Scientist: The target is a helicase-associated domain-containing protein from an unclassified Pseudofrankia, possibly just one domain of it.

Its sequence is MSAPPDPAAEAEAAEFERGLHAIRVHAAGHGTTEVPHGYVDESGFPLAVWVAVQREAHLEQRLGDARRAALVRLPGWRWLWRLSARLDRCDLLRPHSELENDSSQAR

The starting antibody Fv, numbered sequentially along each chain, is VH: QVQLVESGGGSVQPGRSLRLSCEASGFTFRVSVLHWVRQPPGKGLEWVSSIVSVAPFIAYADSVKGRFTISRDNARNSLYLQMNSLRLEDTAFYYCAKEDIPFVPSAPYKEYWGQGTLVTVSS VL: QSVLTQPPSASGTPGQRVTISCSGSSSNIGALGVYWYQQLPGTAPKLLIYRNNERPSGVPDRFSGSRSGTSASLAISGLRSEDEADYYCAARDNNNTFTRVFGTGTKVTVL

A model of the two together, with the target as the first chain:
Amino acid sequence: MSAPPDPAAEAEAAEFERGLHAIRVHAAGHGTTEVPHGYVDESGFPLAVWVAVQREAHLEQRLGDARRAALVRLPGWRWLWRLSARLDRCDLLRPHSELENDSSQAR
Amino acid sequence: QVQLVESGGGSVQPGRSLRLSCEASGFTFRVSVLHWVRQPPGKGLEWVSSIVSVAPFIAYADSVKGRFTISRDNARNSLYLQMNSLRLEDTAFYYCAKEDIPFVPSAPYKEYWGQGTLVTVSS
Amino acid sequence: QSVLTQPPSASGTPGQRVTISCSGSSSNIGALGVYWYQQLPGTAPKLLIYRNNERPSGVPDRFSGSRSGTSASLAISGLRSEDEADYYCAARDNNNTFTRVFGTGTKVTVL
């Protein structure tokens, strides 16, 4: 009476847990979950990309409640990129990818 | 099993525009960085632009900023390069490449390249 | 315009070891490591080395890579005639890791 495991869903869950571990280690060492654009941690984990994936999933309402709860407990977690720090690169990403008035204020 | 095929190359005069396409087949959905890389005939490789497949990260080489625009259409498994204000030095083979991002240690690094499409800018 | 610097050529006889250097900066090779590509005439580049010293499946172990500070090196041991090709290093930049900055290229000739 059980549904067969979905290999794609299991892989995605493993990737979330790996990233959650990486961002927790980062936060423990730096006091914040803010990462530089494109940041890769000491183990070679592409942490900035992983953060972006979570933020996009949230903005598209695809991030489950348990994952969202785990992320918002992290120190300094934000749902929007800090626009002013990267304006020379953000003019191609500005309005469609960042909603400064949106989720970080509601949290 | 992933195949990348570039198209849209051709000959144009300086100041004109072209749009390159790269279509993926055999694609399994994975977070990726997609690249355009060019090579003038008889010369070296030059990175042009990159975009992350599921995130709003885009980068351009200084030589093309303000003239070229990278974009993607995930529903069509397609990558694009809009090339405006073309110059003689933009003449090159243009390759697309896809770099899968392994978020777990057991996943191997995978990188795929197309065979290129030629863009010739001449008067 | 970021560019990694390589010697324009290198040569050796069959069986010898050839090394190719790649010089970058603290923001690219020094921070995020190096990739190496082989390009045979008339073909797309082929990845030989990623993350400084790792080989994709199918790449022979006579190709090896290393990084020290802001420089990297590719070594080709047991040089063979089919190794005659152009070789490029590449790196990401710490200010934008989605980039792939290439080196100037090295033509390896097998004598």
């Amino acid at each position: 009476m059980s549904a067969p495991p979905d290999p794609a869903a299991e892989a995605e869950a493993a990737e979330f847990e790996r990233g959650l571990h990486a961002i927790r280690v980062h936060a423990a060492g730096h006091g914040t979950t803010e990462v530089p654009h494109g940041y890769v941690d000491e183990s070679g984990f592409p942490l900035a990309v992983w953060v972006a994936v979570q933020r996009e999933a949230h903005l598209e309402q695809r991030l489950g409640d348990a994952r969202r709860a785990a992320l918002v407990r992290l120190p300094g977690w934000r749902w929007l990129w800090r626009l002013s720090a990267r304006l020379d690169r953000c003019d191609l990403l500005r309005p469609h990818s960042e909603l400064e008035n949106d989720s970080s204020q509601a949290r | 099993q992933v195949q990348l095929v570039e198209s849209g190359g051709g000959s144009v005069q300086p100041g004109r525009s072209l749009r390159l396409s790269c279509e993926a087949s055999g694609f399994t959905f994975r977070v990726s960085v997609l690249h355009w890389v060019r090579q003038p005939p008889g010369k070296g490789l030059e990175w042009v632009s990159s975009i992350v497949s599921v995130a709003p990260f885009i980068a351009y080489a200084d030589s093309v900023k303000g003239r070229f625009t990278i974009s993607r259409d995930n529903a069509r498994n397609s990558l694009y390069l809009q090339m405006n204000s073309l110059r003689l030095e933009d003449t090159a083979f243009y390759y697309c490449a896809k770099e899968d991002i392994p978020f777990v240690p057991s996943a191997p690094y995978k990188e795929y390249w197309g065979q290129g499409t030629l863009v010739t800018v001449s008067s | 315009q970021s560019v990694l610097t390589q010697p324009p050529s290198a040569s050796g006889t069959p069986g010898q070891r050839v090394t190719i250097s790649c010089s970058g900066s603290s923001s690219n090779i020094g921070a995020l490591g190096v990739y190496w590509y082989q390009q045979l005439p008339g073909t797309a580049p082929k990845l030989l080395i990623y993350r400084n010293n790792e080989r994709p499946s199918g790449v022979p172990d006579r190709f090896s890579g290393s990084r020290s500070g802001t420089s990297a090196s590719l070594a080709i041991s047991g040089l063979r005639s089919e190794d005659e090709a152009d070789y490029y290093c590449a790196a990401r930049d710490n200010n934008n890791t989605f980039t792939r900055v290439f080196g100037t290229g090295t033509k390896v000739t097998v004598l």

All structures and binding effects here are computed, not measured.

Would you expect light T97→F/F98→Y to loosen this binder's hold on the target?

Colleague: No, the predicted hold tightens, and this mutant becomes the working design. In CDR-L3, T97 lies against target G38 and hydrogen-bonds to its backbone, whereas F97 reaches target V40 and P46, nonpolar partners that suit a ring. Y98 keeps the packing on target G38 and V49 and adds a hydrogen bond to the G38 backbone. The pose also shifts, bringing heavy V54 onto target V53 and heavy F103 onto target V49, so neither mutation can take the credit alone.

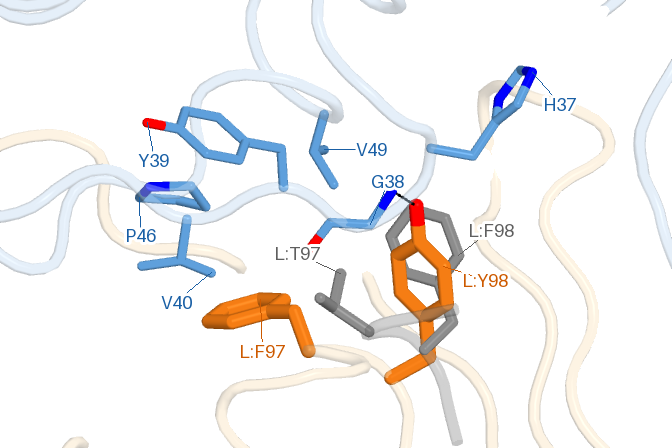
Light T97→F/F98→Y near target G38, V40, P46 and V49, with old side chains gray, new ones orange and target residues blue. Here and below, any dashes link polar atoms that lie close in one sampled model; the description keeps to bonds found in a majority of the models.

Scientist: Does heavy F103→P improve complementarity at the interface?

Colleague: No, predicted binding is far worse. F103, in CDR-H3, nestles among target E15, F45, P46, V49, W50 and V53. With proline, the model cannot place the binder reliably. Proline probably leaves much of that largely hydrophobic patch uncovered, and it may also distort the loop.

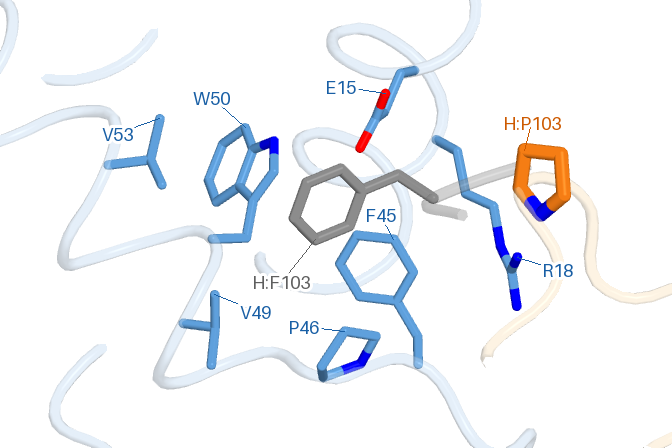
Heavy F103→P with target E15, F45, P46, V49, W50 and V53.

Scientist: Would you call heavy V54→T a stronger or weaker binder?

Colleague: Weaker, by prediction. V54, in CDR-H2, rests on V53 in a target helix. Threonine only grazes target V53 and E56, and the pose moves. The two side chains are similar in size, so the likely cost is putting a hydroxyl where a methyl meets a nonpolar surface.

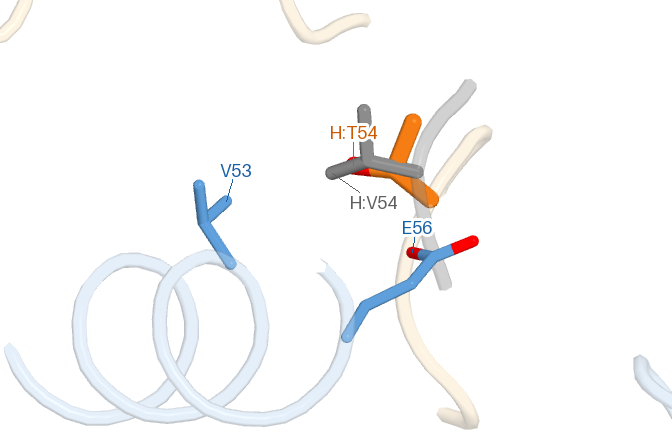
Heavy V54→T beside target V53 and E56.

Scientist: Does light F97→L make the association less stable?

Colleague: Yes, it is predicted to be less stable. The phenylalanine covers target V40 and P46, while the leucine mutant has no dependable pose. Hydrophobicity alone seems insufficient here, perhaps because a broad, flat ring fits against proline better than a branched side chain does.

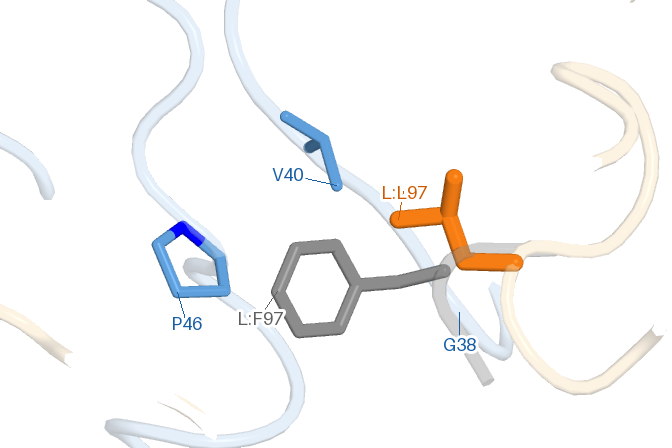
Light F97→L with target G38, V40 and P46.

Scientist: Is light L32→F tolerated without loss of affinity?

Colleague: Yes, predicted affinity is about the same. L32, in CDR-L1, just brushes target V40, and phenylalanine sits more fully against it. That extra contact brings no clear benefit, so the working design keeps leucine.

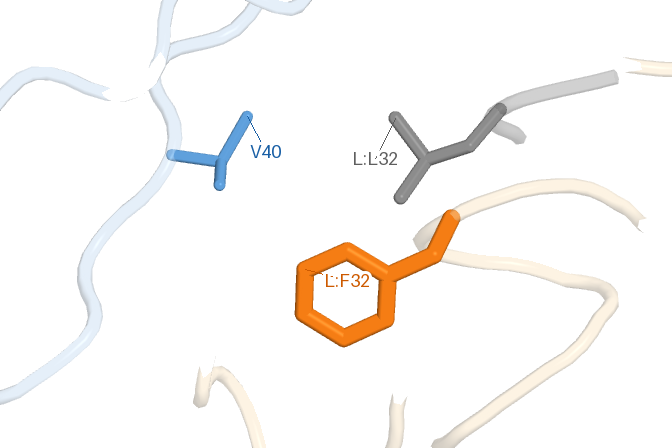
Light L32→F next to target V40.

Scientist: Would you expect heavy V104→Y/light Y98→R to loosen the hold?

Colleague: Yes, the modelled hold is much looser. Heavy V104 fits against target A14, E15 and R18, while light Y98 meets target G38 and V49. The mutant yields no trustworthy pose. Tyrosine may be too bulky against that helix, and arginine brings a charge to a mostly nonpolar spot, but the two effects cannot be separated.

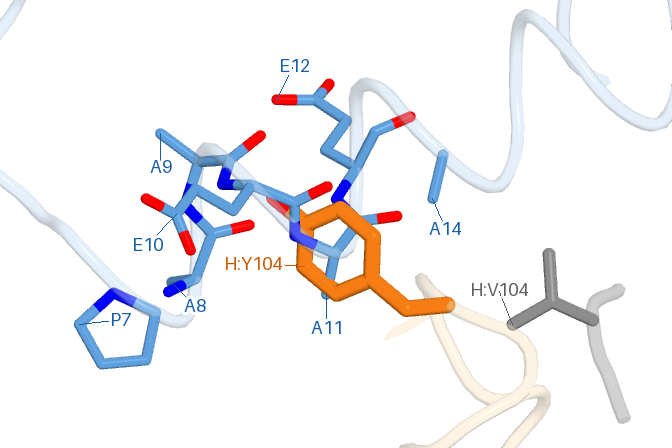
Heavy V104→Y, laid onto the earlier design's pose, with target P7 through E12 and A14.

Scientist: Does light N94→K/Y98→F improve complementarity?

Colleague: Yes, predicted binding improves, and both mutations enter the working design. N94 skims target V40, and K94 skims both G38 and V40. Restoring F98 gives up the hydrogen bond to target G38 but preserves packing on G38 and V49. The pose shifts, and heavy V54 leaves target V53. These contacts don't explain the gain, though they suggest the tyrosine hydroxyl is dispensable.

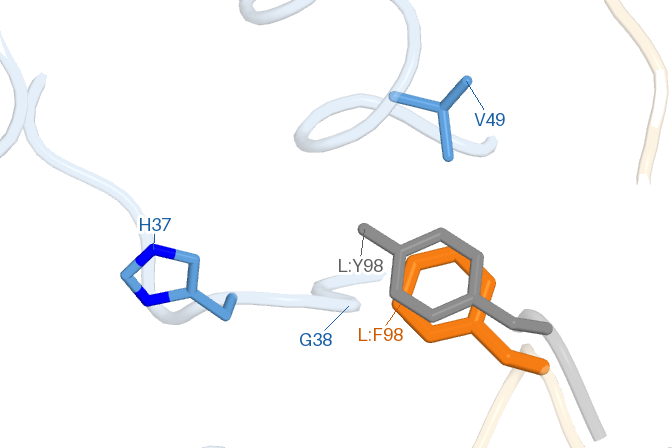
Light Y98→F with target H37, G38 and V49.

Scientist: Is heavy P56→S/light N95→D a stronger or weaker binder?

Colleague: Much weaker, the prediction says. Heavy P56, in CDR-H2, leans on target W81, whereas light N95 has no consistent target contact. The mutant's placement is too uncertain to read. Serine might sacrifice both the ring contact and the loop's stiffness, but the new negative charge on the light chain could also matter.

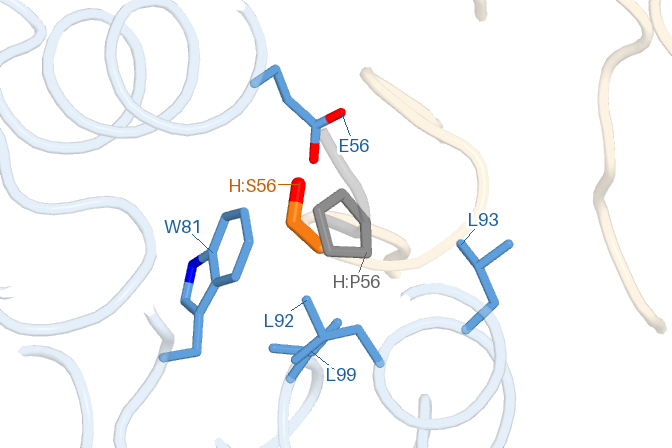
Heavy P56→S, laid onto the earlier design's pose, with target E56, W81, L92, L93 and L99.

Scientist: Does light T99→Y make the association less stable?

Colleague: No, the computed association becomes more stable, and the working design takes Y99. Neither threonine nor tyrosine touches the target consistently at this CDR-L3 position. The pose adjusts and heavy V54 gains contact with target E56, so the benefit is probably indirect, perhaps through how the loops sit together.

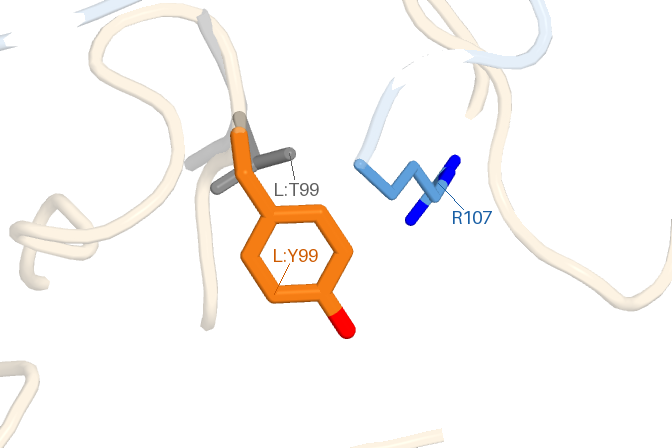
Light T99→Y, with the old binder laid onto the new pose and target R107 drawn.

Scientist: Is heavy P102→N tolerated without loss of affinity?

Colleague: No, predicted affinity falls. Both residues make only glancing contact with target E15. However, the pose changes, neighboring heavy F103 loses a backbone hydrogen bond to target E15, and heavy V54 comes off target E56. Proline may help by holding CDR-H3 in shape.

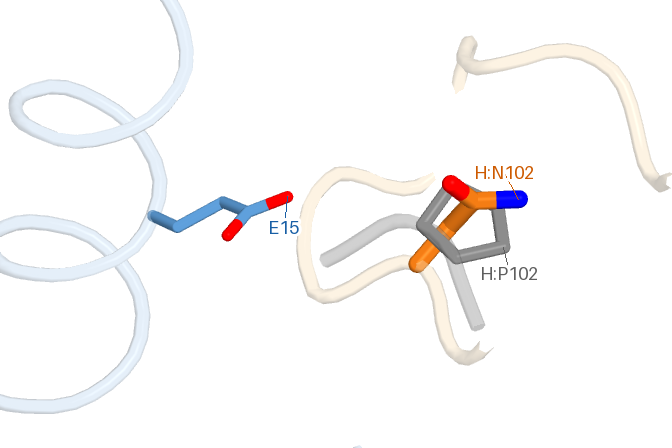
Heavy P102→N near target E15.

Scientist: Would you expect heavy F29→G/light A31→G to loosen the hold?

Colleague: No, it is predicted to tighten, and both glycines are carried forward. These positions lie in CDR-H1 and CDR-L1, and neither has a lasting target contact before or after. The pose shifts, possibly because glycine lets the loops settle differently, but the contacts don't account for the improvement or single out either mutation.

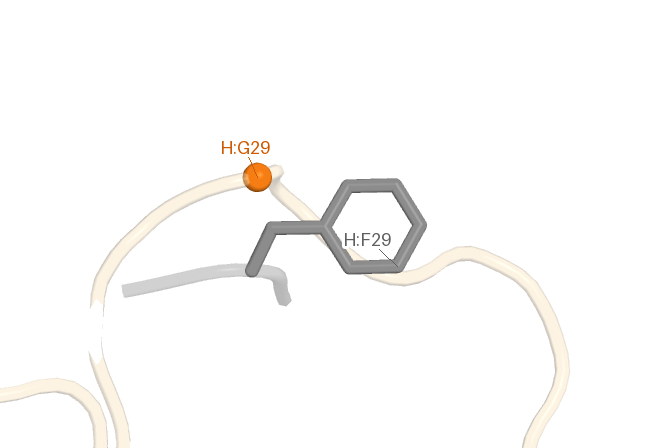
Heavy F29→G, with no target residue close enough to draw.

Scientist: With those glycines in place, does heavy P102→N improve complementarity?

Colleague: No, predicted binding again worsens. The light touch on target E15 gives way to an equally light one on P46. In the altered pose, heavy P105 gains target R18, but heavy V31 loses target V49 and heavy V54 loses target A52 and E56. Contacts are lost away from the mutation in both backgrounds, which fits a structural role for proline.

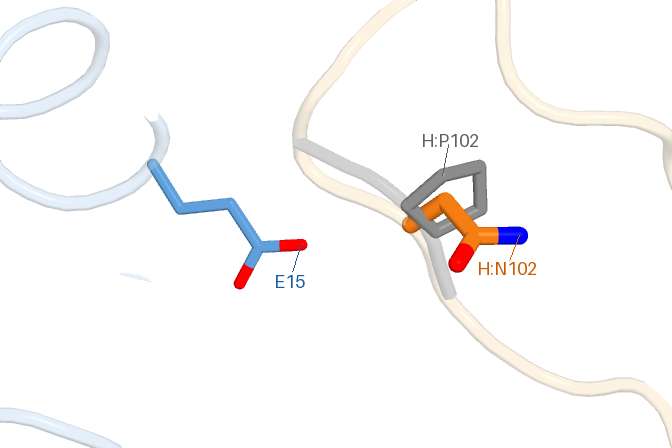
Heavy P102→N in the glycine-bearing design, with target E15.

Scientist: Would you call heavy V33→L a stronger or weaker binder?

Colleague: Stronger in the model, so L33 joins the working design. Neither side chain engages the target steadily from this CDR-H1 position, but the binder resettles. Heavy V52 gains target V49, while heavy A55 and P56 gain target E56. In exchange, heavy R30 loses its salt bridge to target E15, heavy V31 leaves target V49, and heavy V54 leaves target A52. The larger leucine may nudge CDR-H2 into a better fit.

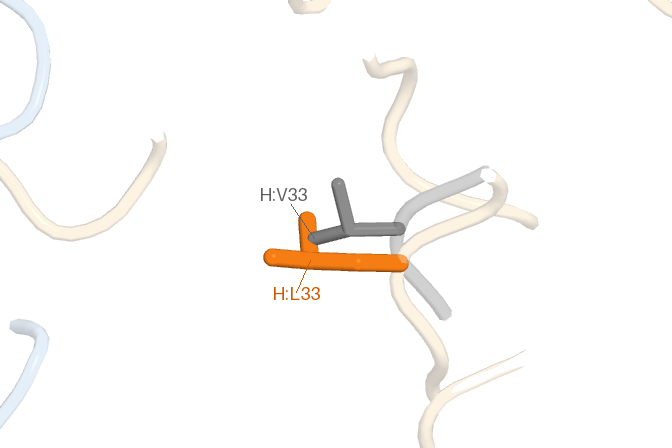
Heavy V33→L, with no target residue near enough to show.

Scientist: Does heavy F57→W/light N96→Y make the association less stable?

Colleague: Yes, far less stable by prediction. Heavy F57 fits among target H37, A48, V49 and A52. Tryptophan keeps H37 and A52 and reaches W81, but loses A48 and V49. Light N96 hydrogen-bonds to the backbone of target H37 and lies against G38, while tyrosine gives up both for target L92. Light F97 picks up target V49 in the shifted pose, evidently too little to compensate. Either enlarged side chain, or both, could be responsible.

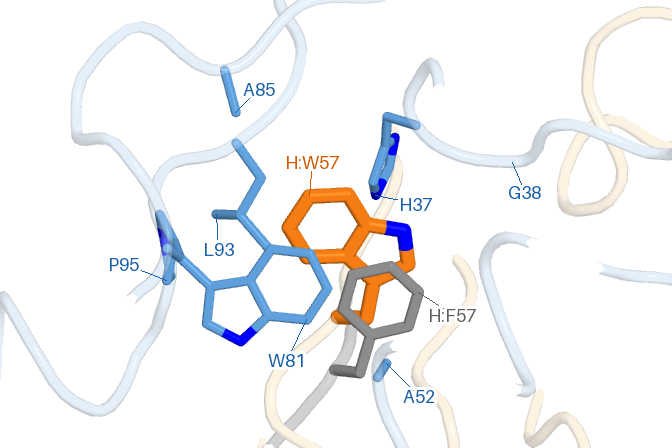
Heavy F57→W with target H37, G38, A52 and W81 among the residues drawn.

Scientist: Which design comes out best overall?

Colleague: The one carrying heavy F29→G/V33→L and light A31→G/N94→K/T97→F/T99→Y. It is predicted to bind far better than the start, with a confidently modelled interface.

Its sequence is VH: QVQLVESGGGSVQPGRSLRLSCEASGFTGRVSLLHWVRQPPGKGLEWVSSIVSVAPFIAYADSVKGRFTISRDNARNSLYLQMNSLRLEDTAFYYCAKEDIPFVPSAPYKEYWGQGTLVTVSS VL: QSVLTQPPSASGTPGQRVTISCSGSSSNIGGLGVYWYQQLPGTAPKLLIYRNNERPSGVPDRFSGSRSGTSASLAISGLRSEDEADYYCAARDKNNFFYRVFGTGTKVTVL

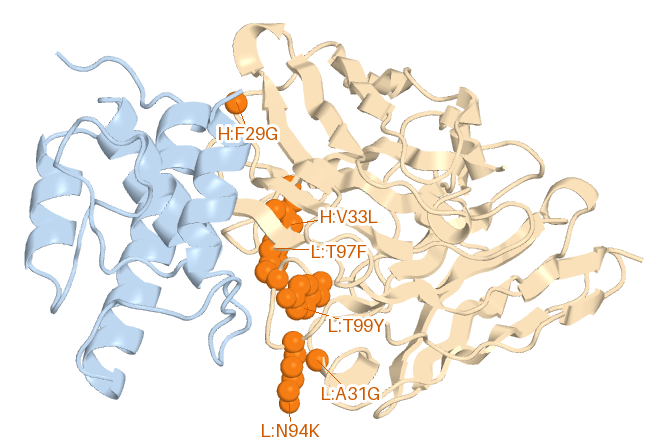
The final complex, with the target pale blue, the binder pale orange and side chains that differ from the start as orange spheres.

Scientist: What does this target want from a binder?

Colleague: The predictions favor close, mostly nonpolar packing around several aromatic rings. Heavy F103 covers target E15, F45, P46 and W50, and heavy F57 fits target H37, A48, V49 and A52. Light F97 lies on target V40 and P46, and light F98 on target H37, G38 and V49. Compact nonpolar residues complete the fit: heavy V31 and V54 on target V53, heavy V52 on V49, heavy A55 on E56, heavy P56 on E56 and W81, and heavy V104 on A14, E15 and R18.

The target's H37–G38 loop offers backbone hydrogen bonds, made by the light N96 side chain and the backbones of heavy I58 and light F97. Behind the contact surface, the predictions favor heavy P102, heavy L33 and light Y99, probably for how they position the loops.

They disfavor replacing the rings at heavy 103 or light 97 with proline or leucine, respectively, and making heavy 54 polar. With less certainty, since these were paired mutations, they argue against extra bulk at heavy 57, heavy 104 or light 96, serine at heavy 56, and charge at light 95 or 98.